Interviewer: A tryptophan stands out on this target, signal peptidase I from Mycoplasmopsis columboralis: broad, aromatic, and set in a strand among other hydrophobic residues. Here are the sequences we start from.

Target, signal peptidase I: MLPTFKNKENYLIWKTKNVSVGDVIVFSKSDHVVIKKIVAGPHDVIEISENKILVNSIDISEYFIFDNLKQDHLQIKVPEDKYFVLGTNLPKSIDSRSFGFLTQQDIIGKIMFKVS

Starting binder, 64 residues: MIKLTIDGITFWVLSPDDKDVIEAEDEDGNPVRLYFLIDKDGDEFYLVIDDDQDVEFLALNSLN

Where does the binder meet that tryptophan?

Designer: It is the target's Trp14, and the binder's Phe45 packs against it. Phe45 sits in the binder's fifth strand, which pairs with target strand Tyr11 to Lys15. The binder's third strand pairs with target residues Val33 and Ile35. Around these strands, target lysines face binder acids: Lys15 meets Glu44, and Lys8 meets Asp50 and Asp52. Every pose and every effect on binding here is a structure prediction model's reasonable guess, not a measurement.

Interviewer: The first mutant carries Glu27→Asp, which keeps the charge but shortens the side chain. What does Glu27 do?

Designer: It sits in a binder loop, packs on target Phe5, hydrogen-bonds to Thr88, and its backbone bonds to Lys36. The mutation is predicted to strengthen binding, so it becomes the running best. Asp27 now forms a salt bridge with Lys36, packs on Gly87, and bonds to both the side chain and backbone of Thr88. The shorter acid probably fits better between the lysine and the threonine.

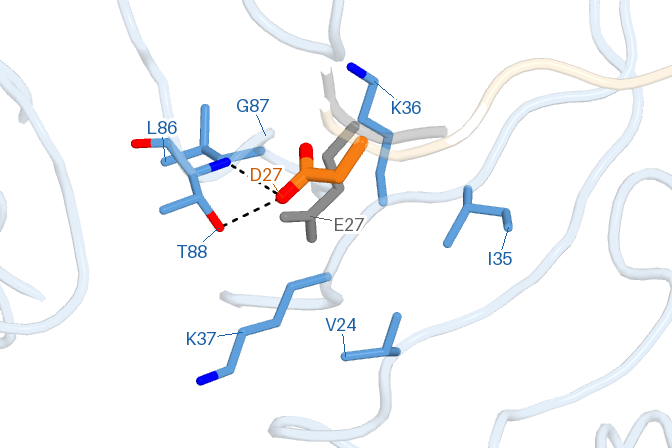
Close-up of Glu27→Asp, with the old side chain gray, the new one orange and target residues blue, including Lys36, Gly87 and Thr88. Throughout, dashed lines are the polar contacts of just the one model drawn; the description keeps to bonds found in a majority of the models.

Interviewer: On that running best, Glu23→Pro puts a rigid residue into the third strand. Does the strand tolerate it?

Designer: Glu23 only grazes target Val33. The mutant scores below the running best, which stays. Pro23 grazes Val33 just as lightly, while binder Ile6 loses its packing on Phe113. The contacts at position 23 itself don't explain the drop.

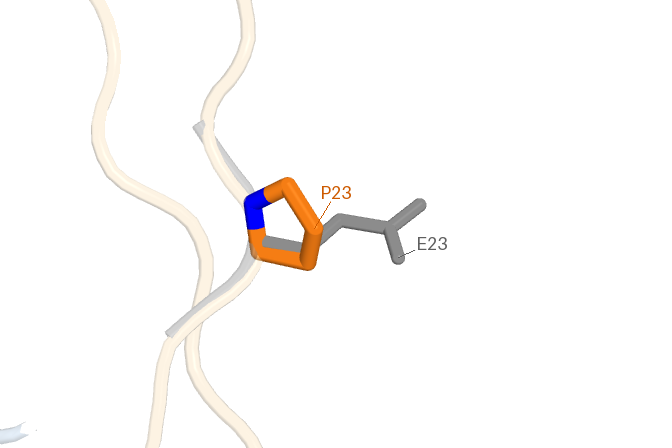
Close-up of Glu23→Pro, with no target residue near enough to be drawn.

Interviewer: Next come three together: Asp27→Asn/Tyr46→Phe/Leu47→Tyr. What is at stake?

Designer: Asp27 holds Lys36 and Thr88. Tyr46, in the fifth strand, pairs with Ile13 through its backbone and packs on Ile13, Lys15 and Ile108. Leu47 lightly touches Asn10, Tyr11 and Val115. The predicted effect is strongly negative, and the running best stands. The model finds no reliable pose, so there are no new contacts to read. Asn27 lacks the charge to pair with Lys36, which may contribute, but the three mutations can't be separated.

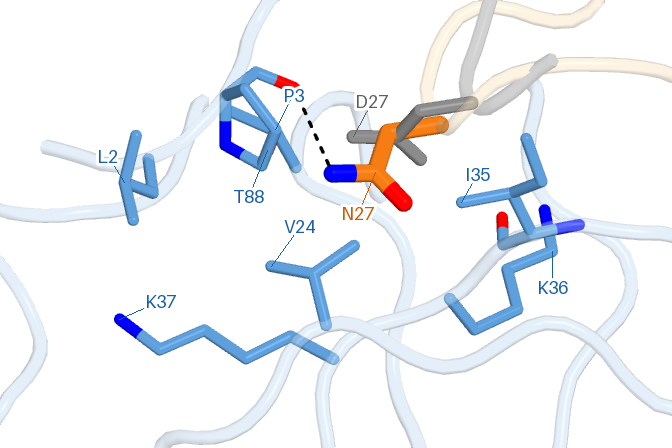
Close-up of Asp27→Asn beside target residues Lys36 and Thr88.

Interviewer: Then Phe11→Arg/Phe36→Leu/Tyr46→Asn/Gln53→Arg. Two aromatics go, and two positive charges arrive.

Designer: Phe11 packs on Leu12, Phe36 brushes Lys15, Tyr46 has the contacts just described, and Gln53 hydrogen-bonds to Asn10. This mutant is expected to reduce affinity severely and is set aside. Again the binding arrangement is too uncertain to interpret. One plausible cause is added positive charge near a lysine-rich surface, though no single mutation can be blamed.

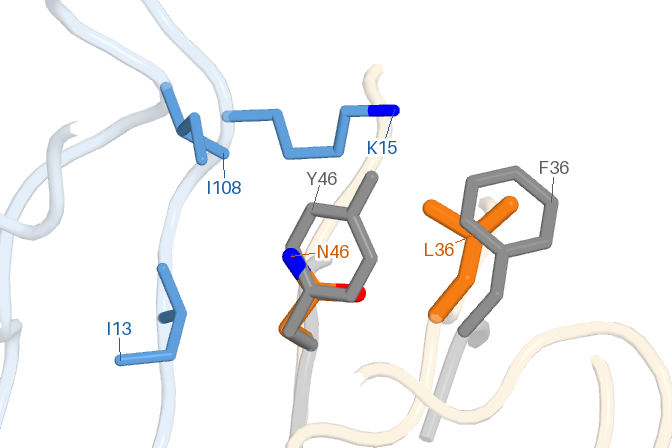
Close-up of Tyr46→Asn and Phe36→Leu near target residues Ile13, Lys15 and Ile108.

Interviewer: Leu34→Phe comes alone: one hydrophobic residue for a larger one.

Designer: Leu34, in the fourth strand, packs on target Ile13 and Val26. Despite the modest-looking swap, the mutant scores far below the running best, which remains. No dependable pose survives. Since this is a single mutation, the loss belongs to it; the likely reason is that the bulkier ring doesn't fit between those residues.

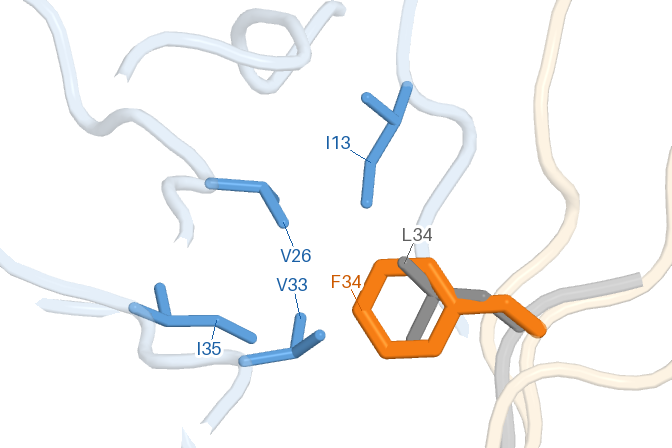
Close-up of Leu34→Phe among target residues Ile13, Val26, Val33 and Ile35.

Interviewer: What about Asn30→Gln, which lengthens a polar side chain?

Designer: Asn30 is also in the fourth strand and has no steady contact with the target. Predicted binding is practically unchanged, and the running best is kept. Gln30 finds no steady partner either, which fits the flat result, although Ile6 loses its packing on Phe113.

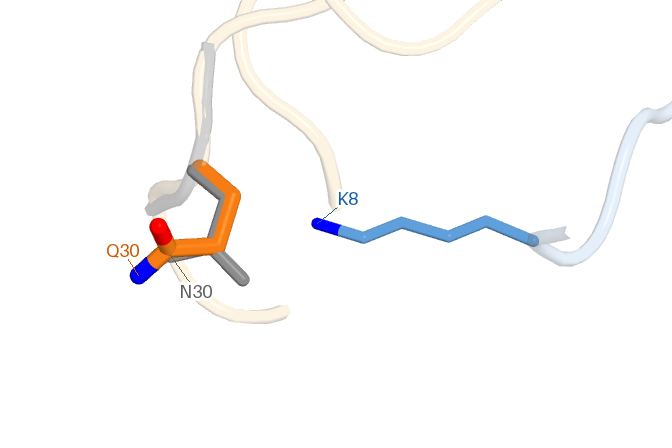
Close-up of Asn30→Gln, with target residue Lys8 nearby.

Interviewer: The next mutant combines Glu25→Gln/Ile49→Thr/Asp50→Pro/Phe57→Leu. Which of these residues matter at the interface?

Designer: Glu25 pairs through its backbone with Val33 and Ile35. Ile49 grazes Asn10, Asp50 packs on Lys8, and Phe57, in the helix, has no steady contact. Overall, the mutant scores level with the running best and isn't carried forward. Gln25 keeps the backbone pairing, Pro50 still packs on Lys8, and Thr49 packs on Asn10. Val48 gains Phe5 but loses contacts with Asn10 and Tyr11, and Leu34 loses Ile13. Gains and losses may simply offset each other.

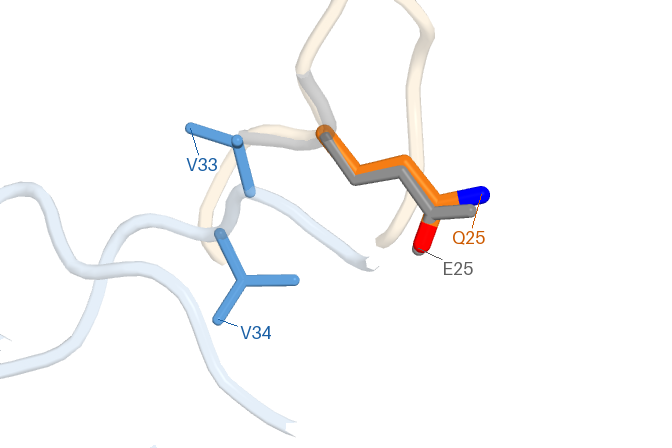
Close-up of Glu25→Gln next to target residues Val33 and Val34.

Interviewer: Val48→Gly strips a side chain from the middle of the fifth strand. What does Val48 contribute?

Designer: It packs on Tyr11 and Ile13, pairs with Tyr11 through its backbone, and bonds to Asn10 the same way. Removing the side chain is predicted to strengthen binding, and this mutant becomes the running best. Gly48 keeps the pairing with Tyr11. Elsewhere, Ile49 now packs on Asn10 and Asn64 pairs with Ser116, though Leu34 loses Ile13. Perhaps the smaller residue lets the strand and the chain's end settle closer.

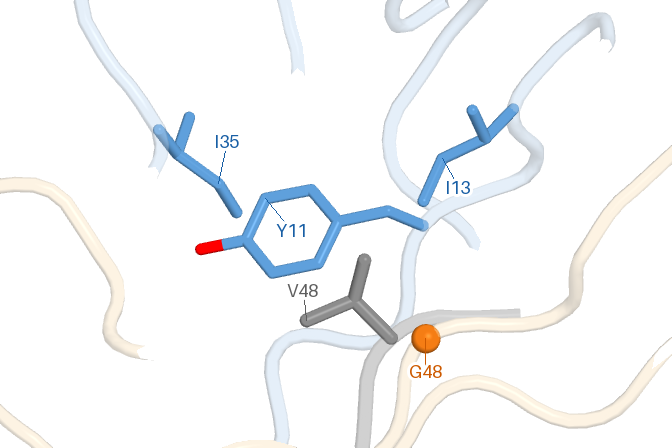
Close-up of Val48→Gly near target residues Tyr11, Ile13 and Ile35.

Interviewer: With Gly48 in place, Leu58→Ile changes only the shape of a helix residue. Is that too small to matter?

Designer: Leu58 just touches Asn10. Even so, the mutant is expected to reduce affinity, and the running best holds. Ile58 has no steady contact, Ile49 loses Asn10, and Leu63 loses Val115 and Ser116. The branched side chain may pack differently and shift its neighbours.

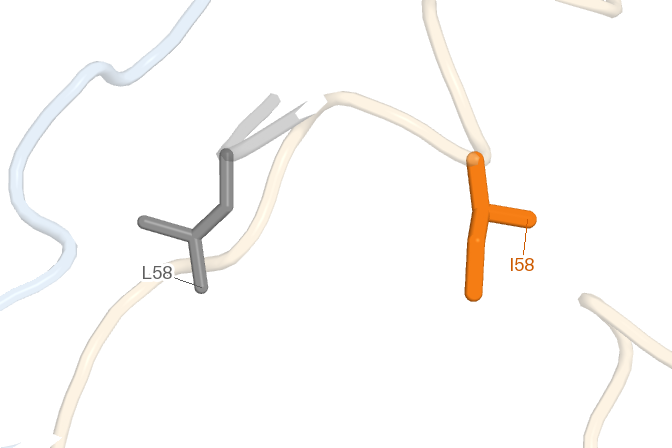
Close-up of Leu58→Ile, with the old binder laid onto the new pose and no target residue near enough to be drawn.

Interviewer: Ile2→Leu is a similar swap in the first strand.

Designer: Ile2 has no steady contact with the target. The predicted effect is close to nil, so the running best doesn't change. Leu2 makes no steady contact either, as one might expect from like replacing like away from the interface.

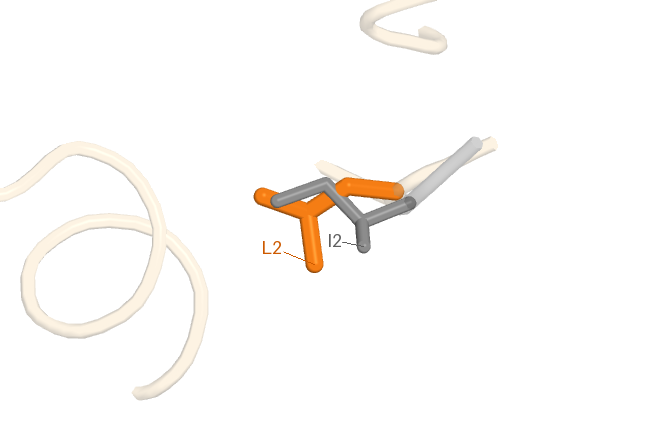
Close-up of Ile2→Leu, with no target residue near enough to be drawn.

Interviewer: Now Asp7→Arg/Glu25→Tyr/Val32→Met/Ile49→Leu. That reverses one charge and removes another.

Designer: Asp7, in a loop, barely meets Phe113. Glu25 pairs with Val33 and Ile35, Val32 has no steady contact, and Ile49 packs on Asn10. Together the four score above the running best and replace it. Arg7 packs on Phe113, Met32 reaches Tyr11, Tyr25 keeps the backbone pairing, and Leu49 stays on Asn10. Asp50 also gains a backbone bond to Asn10, while Gln53 loses its own. Longer side chains reaching aromatic residues may help, but the credit is shared.

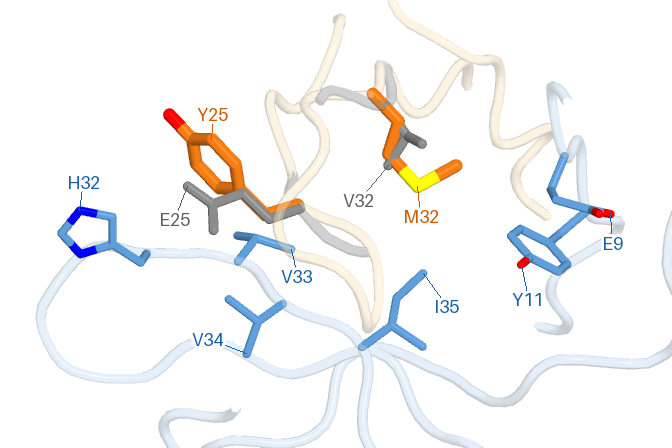
Close-up of Glu25→Tyr and Val32→Met near target residues Tyr11, Val33 and Ile35.

Interviewer: Asp27→Trp/Phe45→Val/Asn64→Leu trades polarity for bulk at 27, and shrinks the residue facing Trp14.

Designer: Asp27 holds Lys36 and Thr88, Phe45 packs on Leu12, Ile13 and Trp14, and Asn64 makes backbone bonds to Ser116. The mutant is predicted to weaken binding greatly, so it is dropped. Trp27 touches more residues, among them Val24, Lys36 and Lys37, but can't form the salt bridge. Val45 loses Ile13, and Leu64 packs on Val115 without the Ser116 bonds. The lost charge pairing is a likely factor, not a proven one.

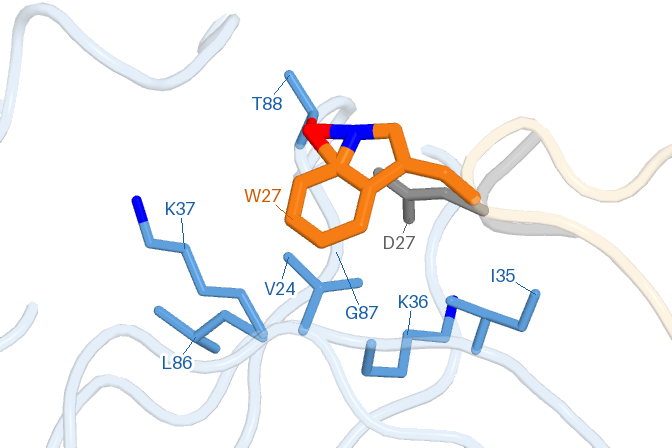
Close-up of Asp27→Trp among target residues Lys36, Lys37, Gly87 and Thr88.

Interviewer: Leu37→Trp/Glu44→Tyr/Tyr46→Met/Leu58→Tyr adds aromatics but loses an acid.

Designer: Leu37 brushes Leu12, and Leu58 brushes Asn10. Glu44 pairs with Lys15 along the backbone and forms a salt bridge with it, while Tyr46 packs on Ile13, Lys15 and Ile108. The predicted effect is heavily negative, and the running best survives. With no trustworthy pose, the cause stays open; losing the negative charge opposite Lys15 is one candidate.

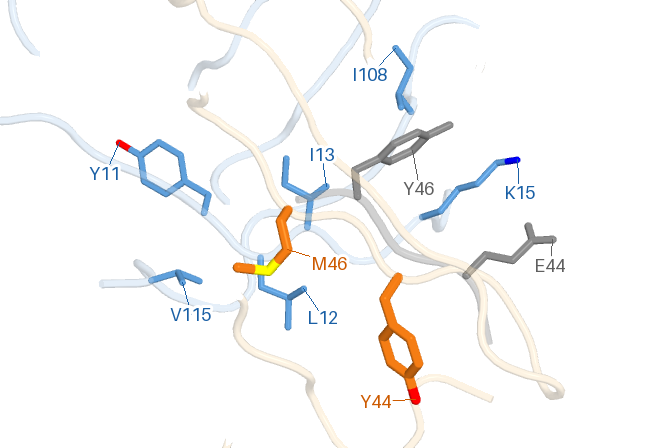
Close-up of Tyr46→Met and Glu44→Tyr, laid onto the earlier design's pose, near target residues Ile13, Lys15 and Ile108.

Interviewer: Arg7→Met/Leu49→Thr/Asn64→Val revisits two recently changed positions.

Designer: Arg7 packs on Phe113, Leu49 on Asn10, and Asn64 bonds to Ser116 through its backbone. The trio scores below the running best and goes no further. Met7 still packs on Phe113, but Thr49 only grazes Glu9 and Asn10, and Val64 keeps just part of the bonding to Ser116. Ile6 loses Phe113 and Asp50 loses its Asn10 bond, against small gains by Met32 and Gln53. Thr49's smaller side chain may be one reason among several.

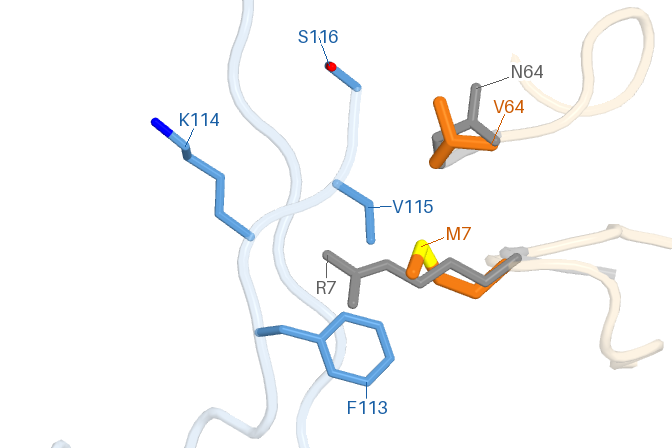
Close-up of Asn64→Val and Arg7→Met near target residues Phe113, Val115 and Ser116.

Interviewer: And Asp27→Ser/Tyr46→Phe/Gly48→Asn/Gln53→Thr?

Designer: Asp27 and Tyr46 have their familiar contacts, Gly48 pairs with Tyr11, and Gln53 grazes Asn10. This mutant is expected to reduce affinity by a wide margin, leaving the running best in place. Phe46 keeps all of Tyr46's listed contacts, and Asn48 even adds bonds to Glu9 and Tyr11. But Ser27 barely meets Ile35 and Lys36, and Asp52 loses Lys8. Missing charge pairs with the lysines plausibly matter most.

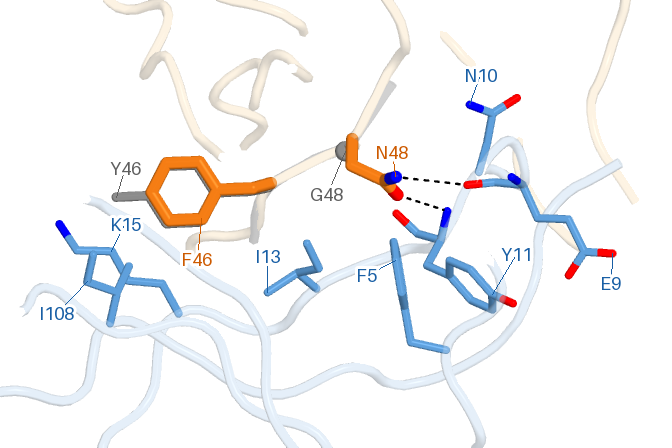
Close-up of Tyr46→Phe and Gly48→Asn near target residues Glu9, Asn10, Tyr11 and Ile13.

Interviewer: Asp18→Pro/Val21→Ala/Glu23→Pro brings proline back to position 23, now with company.

Designer: Asp18 and Val21 sit in a loop without steady target contacts, and Glu23 grazes Val33. The combination is predicted to strengthen binding and becomes the running best. The three new residues touch the target no more than the old ones did; the one gain is Gln53's bond to Asn10. Prolines may stiffen the binder, but the contacts don't settle it. Pro23 alone scores lower in an earlier background, so its effect seems to depend on context.

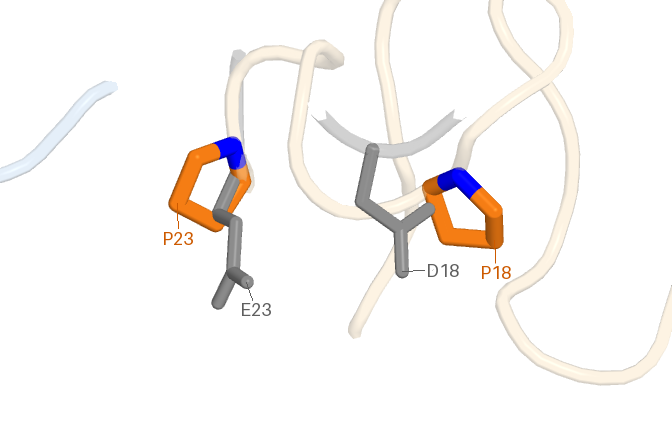
Close-up of Glu23→Pro and Asp18→Pro, with no target residue near enough to be drawn.

Interviewer: Where does that leave the design?

Designer: That mutant is the overall best, and its predicted binding is far stronger than the starting design's.

Final binder: MIKLTIRGITFWVLSPDPKDAIPAYDDDGNPMRLYFLIDKDGDEFYLGLDDDQDVEFLALNSLN

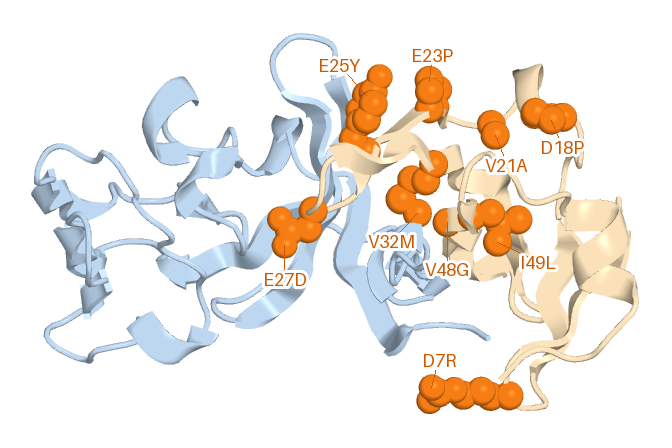
The whole final complex, target pale blue and binder pale orange, with side chains that differ from the start as orange spheres.

Interviewer: So what does this target want from a binder?

Designer: The predictions favor acids opposite its lysines. At 27, Asp beats Glu, and Asn, Trp and Ser all appear in mutants that fall far behind, though always with other mutations. Glu44 opposite Lys15 and Asp50 opposite Lys8 look worth keeping, although Pro50 appears in one mutant that breaks even.

The strand around Trp14 wants hydrophobic and aromatic partners: Phe45, Tyr46 and Leu34. Phe at 34 is clearly too much on its own, while changes at 45 and 46 fail only in company. Position 48 favors Gly over Val. Position 25 mainly needs its backbone pairing, so its side chain has some freedom.

At the edges, Arg7 and Met32 reach Phe113 and Tyr11, and Leu49 packs on Asn10, all within one successful group. Leu58 is best left alone, and Asn64 is probably worth keeping for its bonds to Ser116. What to avoid is uncharged residues at 27, extra bulk at 34, and judging a proline at 23 without its surroundings.